# An antibody against a PqqD family protein

A phenylalanine sits on one of our target's helices, offering its ring to a binder, with a glutamate about one turn away. Beside that helix lie strands rich in small hydrophobic residues. The target is a PqqD family protein from Pseudorhodoplanes sp., and the binder is an antibody Fv.

Target: MSVTAVGTTGVGVTVDSVLVRDMTVAAAPIDSGVAVLDLRAGNYVALNAVAGEIWFMLSEPRRVNEIFDILAADYGVGRATLLRDVLPFLQTLVDKRLVRPLDRSEIR

Starting antibody: VH: EVKLQESGPSLVKPSQTLSLTCSVTGDSITRGFWSWIRQFPGNRLEYMGFVTRTGITEYNPSLKSRISITRDTSKNQYYLDLNSVTTEDTAVYYCANLNKGYWGQGTTVTVSS VL: DIELTQSPATLSVTPGNSVSISCRASQSVALSEDFNILFWYQQKSHESPRLLIKYATELVSGIPSRFSGSGSGTDFTLSINSVETEDLAVYFCQQSLNFPYTFGGGTKLEIK

This is the structural model for those sequences.
Amino acid sequence: MSVTAVGTTGVGVTVDSVLVRDMTVAAAPIDSGVAVLDLRAGNYVALNAVAGEIWFMLSEPRRVNEIFDILAADYGVGRATLLRDVLPFLQTLVDKRLVRPLDRSEIR
Amino acid sequence: EVKLQESGPSLVKPSQTLSLTCSVTGDSITRGFWSWIRQFPGNRLEYMGFVTRTGITEYNPSLKSRISITRDTSKNQYYLDLNSVTTEDTAVYYCANLNKGYWGQGTTVTVSS
Amino acid sequence: DIELTQSPATLSVTPGNSVSISCRASQSVALSEDFNILFWYQQKSHESPRLLIKYATELVSGIPSRFSGSGSGTDFTLSINSVETEDLAVYFCQQSLNFPYTFGGGTKLEIK
Repeated sequence: MSVTAVGTTGVGVTVDSVLVRDMTVAAAPIDSGVAVLDLRAGNYVALNAVAGEIWFMLSEPRRVNEIFDILAADYGVGRATLLRDVLPFLQTLVDKRLVRPLDRSEIR
Repeated sequence: EVKLQESGPSLVKPSQTLSLTCSVTGDSITRGFWSWIRQFPGNRLEYMGFVTRTGITEYNPSLKSRISITRDTSKNQYYLDLNSVTTEDTAVYYCANLNKGYWGQGTTVTVSS
Repeated sequence: DIELTQSPATLSVTPGNSVSISCRASQSVALSEDFNILFWYQQKSHESPRLLIKYATELVSGIPSRFSGSGSGTDFTLSINSVETEDLAVYFCQQSLNFPYTFGGGTKLEIK
């Protein structure tokens, strides 16, 4: 998946982005993964097992490359797959304001 | 038929580390949230924390930095370490997966001199 | 932490009669208006807890239909219609909406 899967015109999530989930967003483990309340849509979103793990990885600020390293180590997937599948997913979470990127002043 | 089985010492001295193993058969710990829960004398249950296949954890703040939950997916096992125990850590310790309703049989751990 | 308060602490019933057990949460355990992250467990003497009801109302496969759950938000009820002698146990509610996850103090069901 390309690093611009979120949109061709906007500044998007990159492998160097530092992300953290909005801790005020209601979420709960469920049988198939994690359910997250999408306040903007008024519905919940069901995250599968892998997506749910990413959600909990983001309980603290994490660089996207760090998420990739964890997933590659434990799922045995290559970087091309992570860029194709995980980067657009992360961009979706940011677009829904379920996750936000930190700027440089927040990281240091 | 999924089976969770706790193992470890039944008696631990104060200030030592309590170490327990949960062995899982019939399902893989590569999916879900694998937990430790304890039950004090008098029936009160306390959720201690969980680990996922990738090693992501959440711990009850009441246990502060005393708790560590780890896993070994190749052995289909996960582990509890509880440091600096006191007599107030005497309880039945369960491994569990709450969302699937899996519970081990529990192991009684007594902290005593 | 979300505190779960169960009432009554102890309940005595003649077999064949029905009972209700209350669980009140200190704050809502609803993920959305119709999706409550609340569970009911049964624990018999010297056994581990057994899941009866998930998401406040969904009966777990293999659990007798005399068990049912109701309520939303902060107020929940476990009902047992036509109690049987094997229902002697302690019953717990449990929430997984907000970490740390918490359990109610339990309700002991005694059979007369």

All the structures and outcomes here are computational predictions, untested by experiment. Numbering runs sequentially along each chain.

At the start, heavy-chain F33, F50 and I56 gather around that phenylalanine, target F56, while heavy-chain T52 and T54 hydrogen-bond to the glutamate, E53. The light chain covers the strands around target Y44. We compare each candidate with the current lead, beginning with this design.

## The strand face and the helices

Our first candidate, light-chain L31W, is expected to be a much weaker binder. The leucine rests on target A26, A27, A35 and Y44, but with tryptophan no reliable pose emerges. Perhaps the larger ring cannot fit in these surroundings.

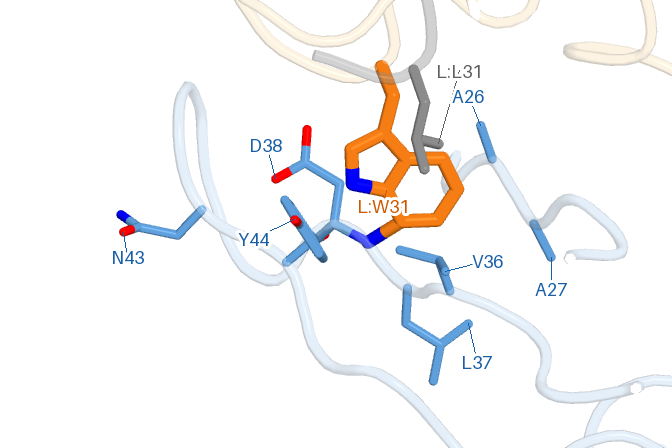
Light-chain L31W near target A26, A27 and Y44, with the old side chain gray, the new one orange and target residues blue. Each close-up shows one of several predicted models, with close polar atoms joined by dashes; only those that persist from model to model count as bonds in the text.

Pair light-chain L31W with heavy-chain K100R, and predicted affinity is again far lower. The lysine has no lasting target contact, and swapping one positive charge for another does not restore a credible pose.

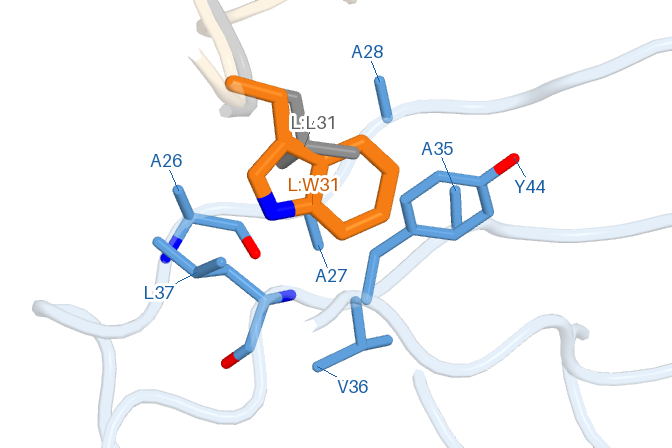
Light-chain L31W, laid onto the earlier pose, near target A28, A35 and Y44.

Heavy-chain R53K/T54N/I56L with light-chain Y101L is predicted to diminish binding sharply. The original heavy-chain residues engage target E53, F56, M57, D74 and Y75, and the tyrosine lies against target P29. The replacements look mostly conservative, yet the pose becomes uncertain, and we cannot blame any one of them.

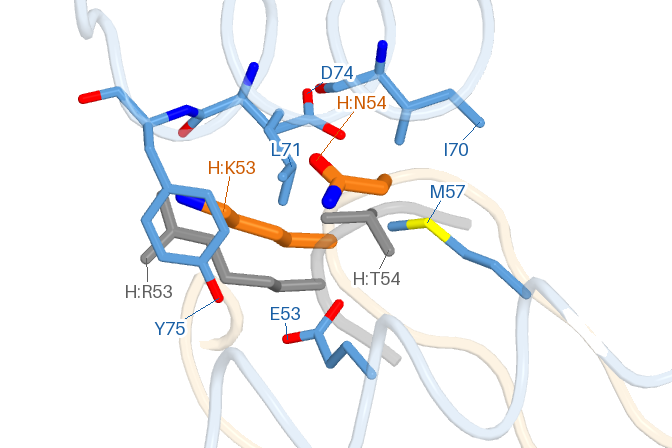
Heavy-chain R53K/T54N, laid onto the earlier pose, near target E53, D74 and Y75.

Light-chain L97S is predicted to boost binding and becomes the current lead. Leucine only grazes target A27 and A28, whereas serine forms a backbone-to-backbone hydrogen bond with A27. Its hydroxyl plays no part in that bond, so the benefit may come from a smaller side chain letting the backbones approach. Elsewhere, heavy-chain E58 gains a salt bridge to target R21, while the light chain gives up some contact with target A27, I30 and D31.

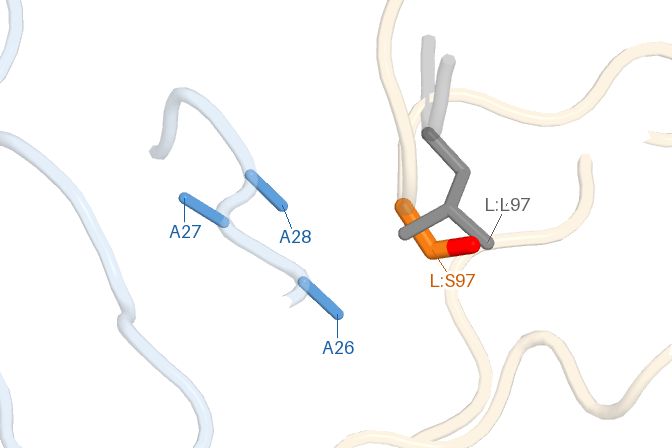
Light-chain L97S beside target A26, A27 and A28.

## The target's loop and the rim

Heavy-chain N99M gives a poorer predicted binder. Both side chains lie against target P29 and I30, so the contacts do not explain the drop. A small polar residue may simply suit the loop's exposed backbone better.

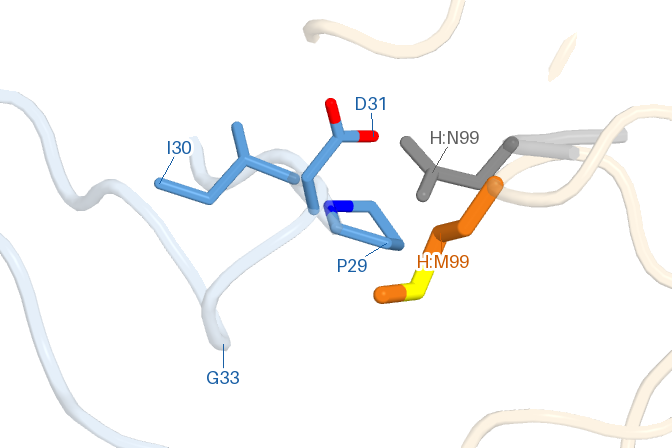
Heavy-chain N99M near target P29, I30 and G33.

With heavy-chain R31N, predicted affinity is about the same. Neither residue holds on to the target, and the current lead stays.

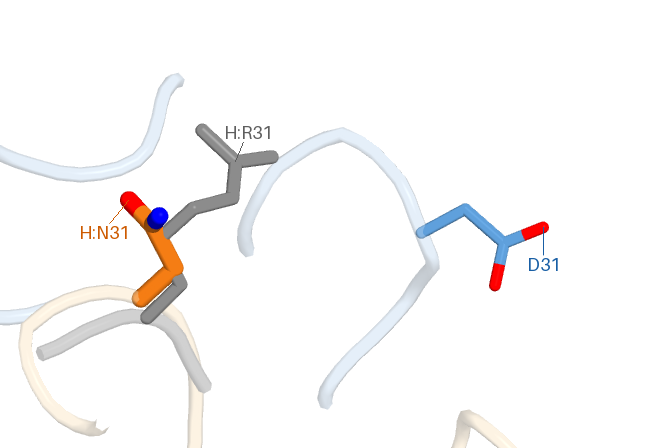
Heavy-chain R31N with target D31.

Light-chain E33I is predicted to be tolerated, with no real gain. This position makes no stable contact whether charged or hydrophobic, and the substitution is set aside.

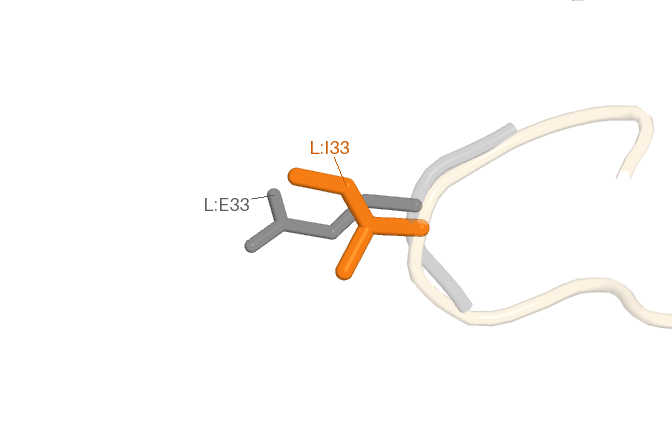
Light-chain E33I, with no target residue close enough to draw.

## Around target E53 and Y44

Now combine heavy-chain R31N/T52R with light-chain L31W/E33I. Predicted affinity is higher, and all four substitutions enter the current lead. Heavy-chain R52 replaces threonine's hydrogen bond to target E53 with a salt bridge and also leans on F56, a good use of a long side chain with a charged tip. Heavy-chain N31 now hydrogen-bonds to target Y75 and the A49 backbone, while light-chain I33 still has no steady partner.

Light-chain W31 keeps leucine's contacts and extends them to target A27, A28 and V36. Notice that this same substitution was predicted to be very damaging in the starting design. Its fit apparently depends on context, which now includes light-chain S97 too. Heavy-chain T52R is untested alone, so the credit belongs to the combination.

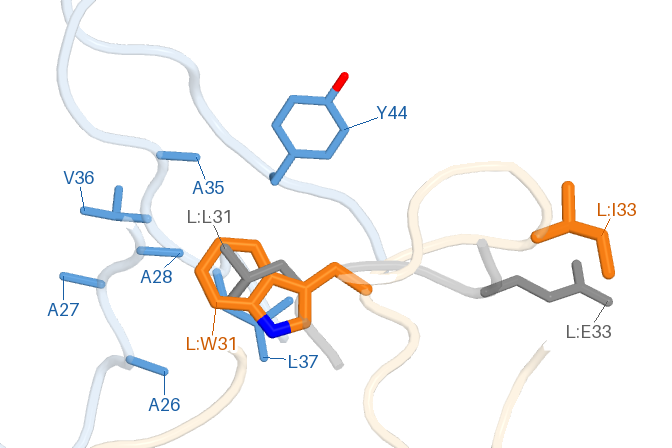
Light-chain L31W/E33I with target A26 to A28, A35 to L37 and Y44.

Light-chain F35M leaves predicted binding essentially unchanged and is not kept. Methionine lies against target Y44 just as phenylalanine does, suggesting that this contact needs no aromatic ring.

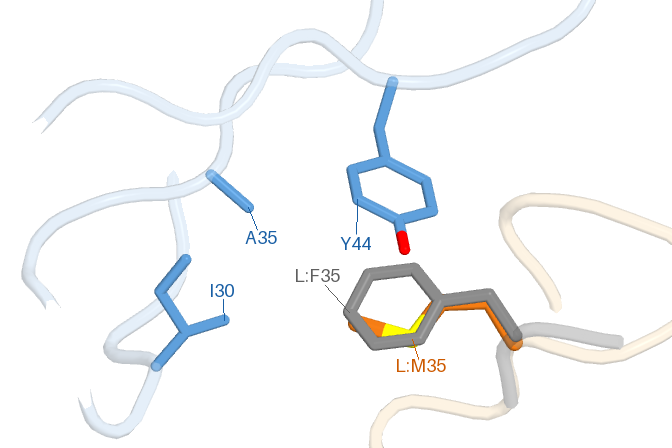
Light-chain F35M near target I30, A35 and Y44.

Light-chain F35M/I37G is expected to be a stronger binder, and it takes over as the current lead. Methionine stays on target Y44, and glycine gives up isoleucine's marginal touch on A28. Light-chain W31 gains target I30 while leaving A26, A27 and V36. Since F35M alone is neutral, I37G appears to make the difference, at least alongside methionine, perhaps by giving the tryptophan room to settle.

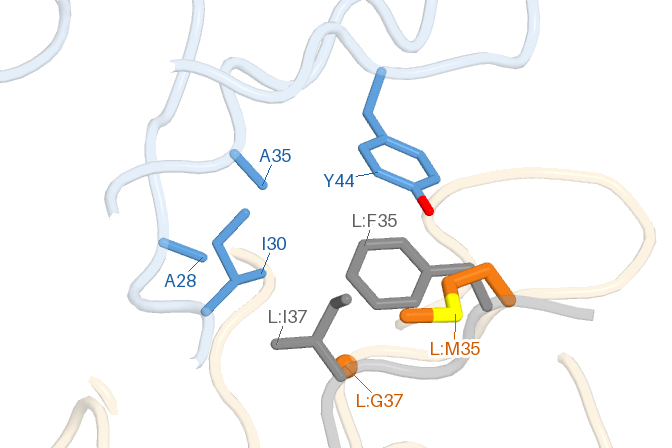
Light-chain F35M/I37G near target A28, I30 and Y44.

## CDR-H2 and the light-chain contacts

For heavy-chain T30K/R52V, predicted affinity is lower. Lysine loses threonine's faint contact with target E53, and valine keeps F56 but cannot form the salt bridge. Heavy-chain R53 picks up a bridge to E53 instead, but heavy-chain T54 loses its hydrogen bond there, and the bridge to target R21 disappears. The disturbed polar network is a plausible cause, though neither substitution is isolated.

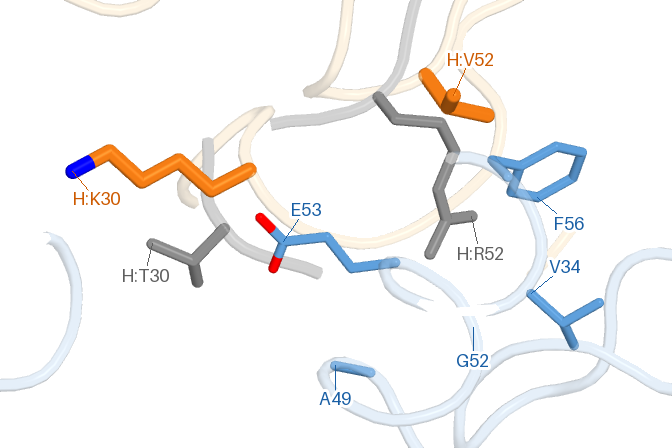
Heavy-chain T30K/R52V near target A49, E53 and F56.

Light-chain S32N/Y101M is predicted to be severely damaging. Asparagine preserves serine's contact with target Y44. Methionine, however, loses tyrosine's hydrogen bond to the target A27 backbone and hardly reaches P29. That makes the tyrosine's removal the likelier culprit, as its ring and hydroxyl can serve both purposes.

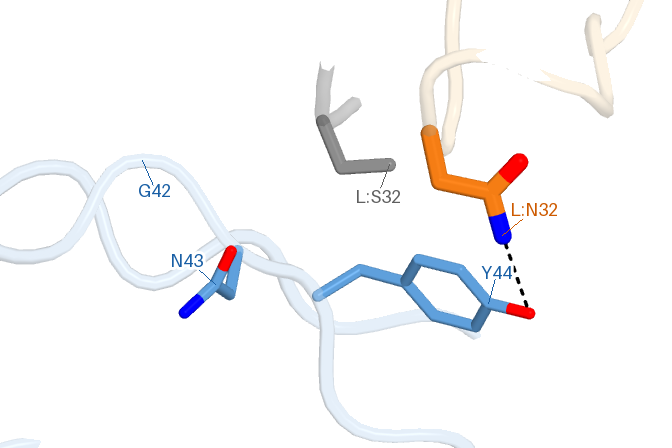
Light-chain S32N near target G42, N43 and Y44.

Heavy-chain T54H makes a far poorer predicted binder. Threonine sits against target E53 and hydrogen-bonds to it, whereas histidine turns to I70 and D74. Heavy-chain F33, R52 and L98 also lose packing, on target A28, E53 and P29 respectively. The bulkier ring seems to unsettle more than its new contacts repay.

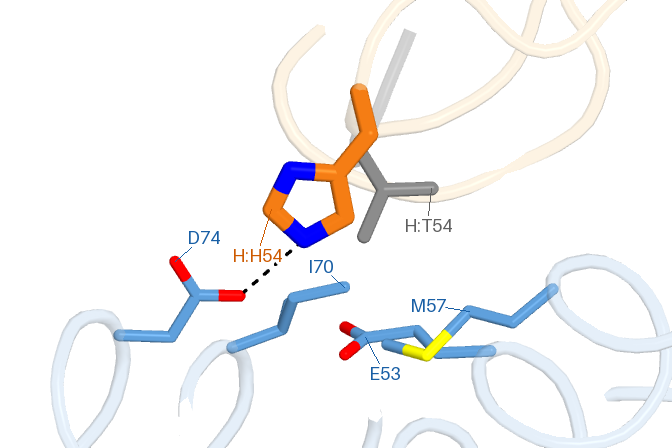
Heavy-chain T54H among target E53, M57, I70 and D74.

## The aromatic contacts and the arginines

Heavy-chain N31R/F50V with light-chain A30Y/W31D is predicted to diminish binding greatly. No trustworthy pose remains, so we can only reason from the current lead. There, heavy-chain N31 meets target A49, heavy-chain F50 meets F56, and light-chain A30 brushes L39. The candidate removes two rings and puts a charge where tryptophan covers a hydrophobic patch, and either could be costly.

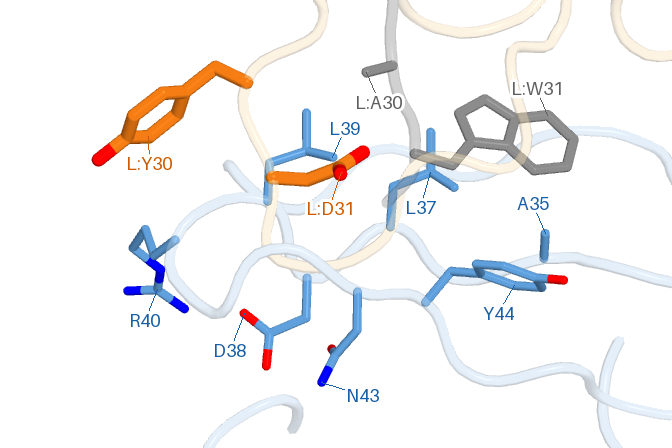
Light-chain A30Y/W31D, laid onto the earlier pose, near target L37, L39 and Y44.

With heavy-chain R52G/R53K, we expect a much weaker binder. Lysine retains arginine's contacts with target Y75 and the D74 backbone, but glycine abandons both the E53 salt bridge and the packing on F56. Contacts with target A28, P29 and I30 also shift or vanish. New backbone hydrogen bonds to E53 apparently do not compensate.

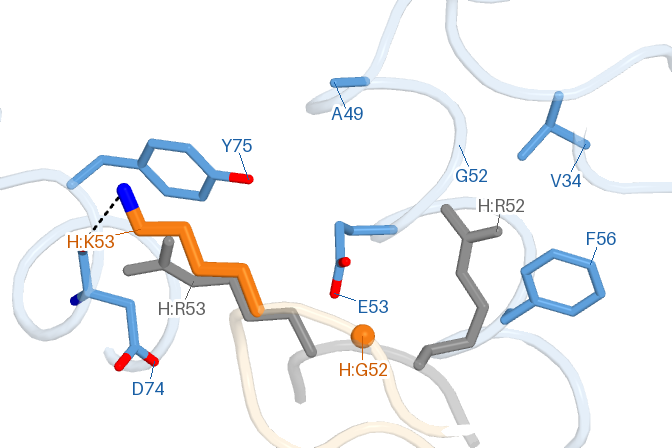
Heavy-chain R52G/R53K near target E53, F56, D74 and Y75.

Heavy-chain F33L/R52A/R53K with light-chain W31Y has far lower predicted affinity. The original phenylalanine spans target A28, P29, V34 and F56, the arginines engage E53, and the tryptophan covers the strands. All four side chains shrink, and without a dependable pose we cannot separate their effects.

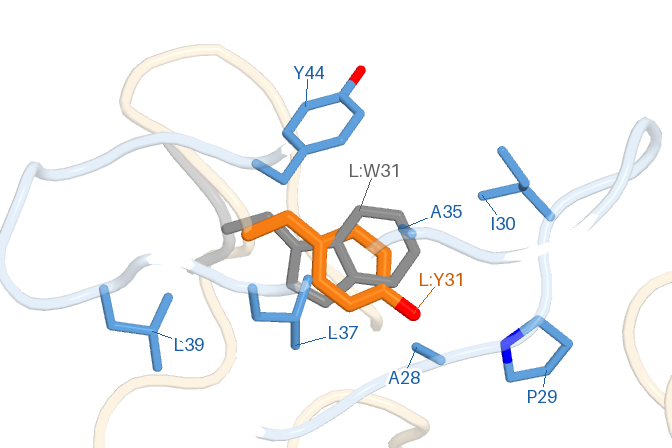
Light-chain W31Y, laid onto the earlier pose, near target A28, I30 and Y44.

## The whole interface

The best design carries heavy-chain R31N/T52R and light-chain L31W/E33I/F35M/I37G/L97S. It has a confidently modelled interface and far higher predicted affinity than the start.

Final antibody: VH: EVKLQESGPSLVKPSQTLSLTCSVTGDSITNGFWSWIRQFPGNRLEYMGFVRRTGITEYNPSLKSRISITRDTSKNQYYLDLNSVTTEDTAVYYCANLNKGYWGQGTTVTVSS VL: DIELTQSPATLSVTPGNSVSISCRASQSVAWSIDMNGLFWYQQKSHESPRLLIKYATELVSGIPSRFSGSGSGTDFTLSINSVETEDLAVYFCQQSSNFPYTFGGGTKLEIK

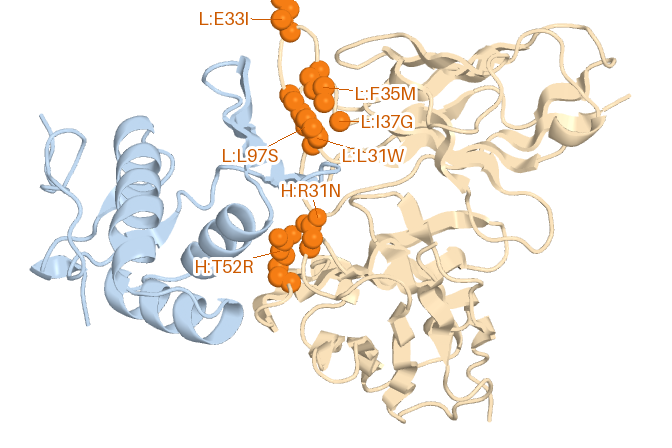
The final complex, with the target pale blue, the binder pale orange and side chains that differ from the start as orange spheres.

What does this target want? On the helices, the predictions favor hydrophobic cover for target F56 from heavy-chain F33, F50 and I56, and polar partners for target E53 from heavy-chain R52 and a compact T54. Heavy-chain R53 reaches target D74 and Y75. Salt bridges join heavy-chain E58 to target R21 and light-chain K54 to target D31.

On the strands and loop, they favor light-chain W31 over the hydrophobic patch, in a design that also has small residues at light-chain 37 and 97. Light-chain 35 accepts phenylalanine or methionine against target Y44. Light-chain Y101 and heavy-chain N99 supply hydrogen bonds to the target's backbone.

The predictions argue against histidine at heavy-chain 54, methionine at heavy-chain 99, and adding the tryptophan alone to the starting design. Shortening heavy-chain R52, replacing light-chain Y101 and putting a charge at light-chain 31 also look unfavorable, though that evidence comes only from combined substitutions.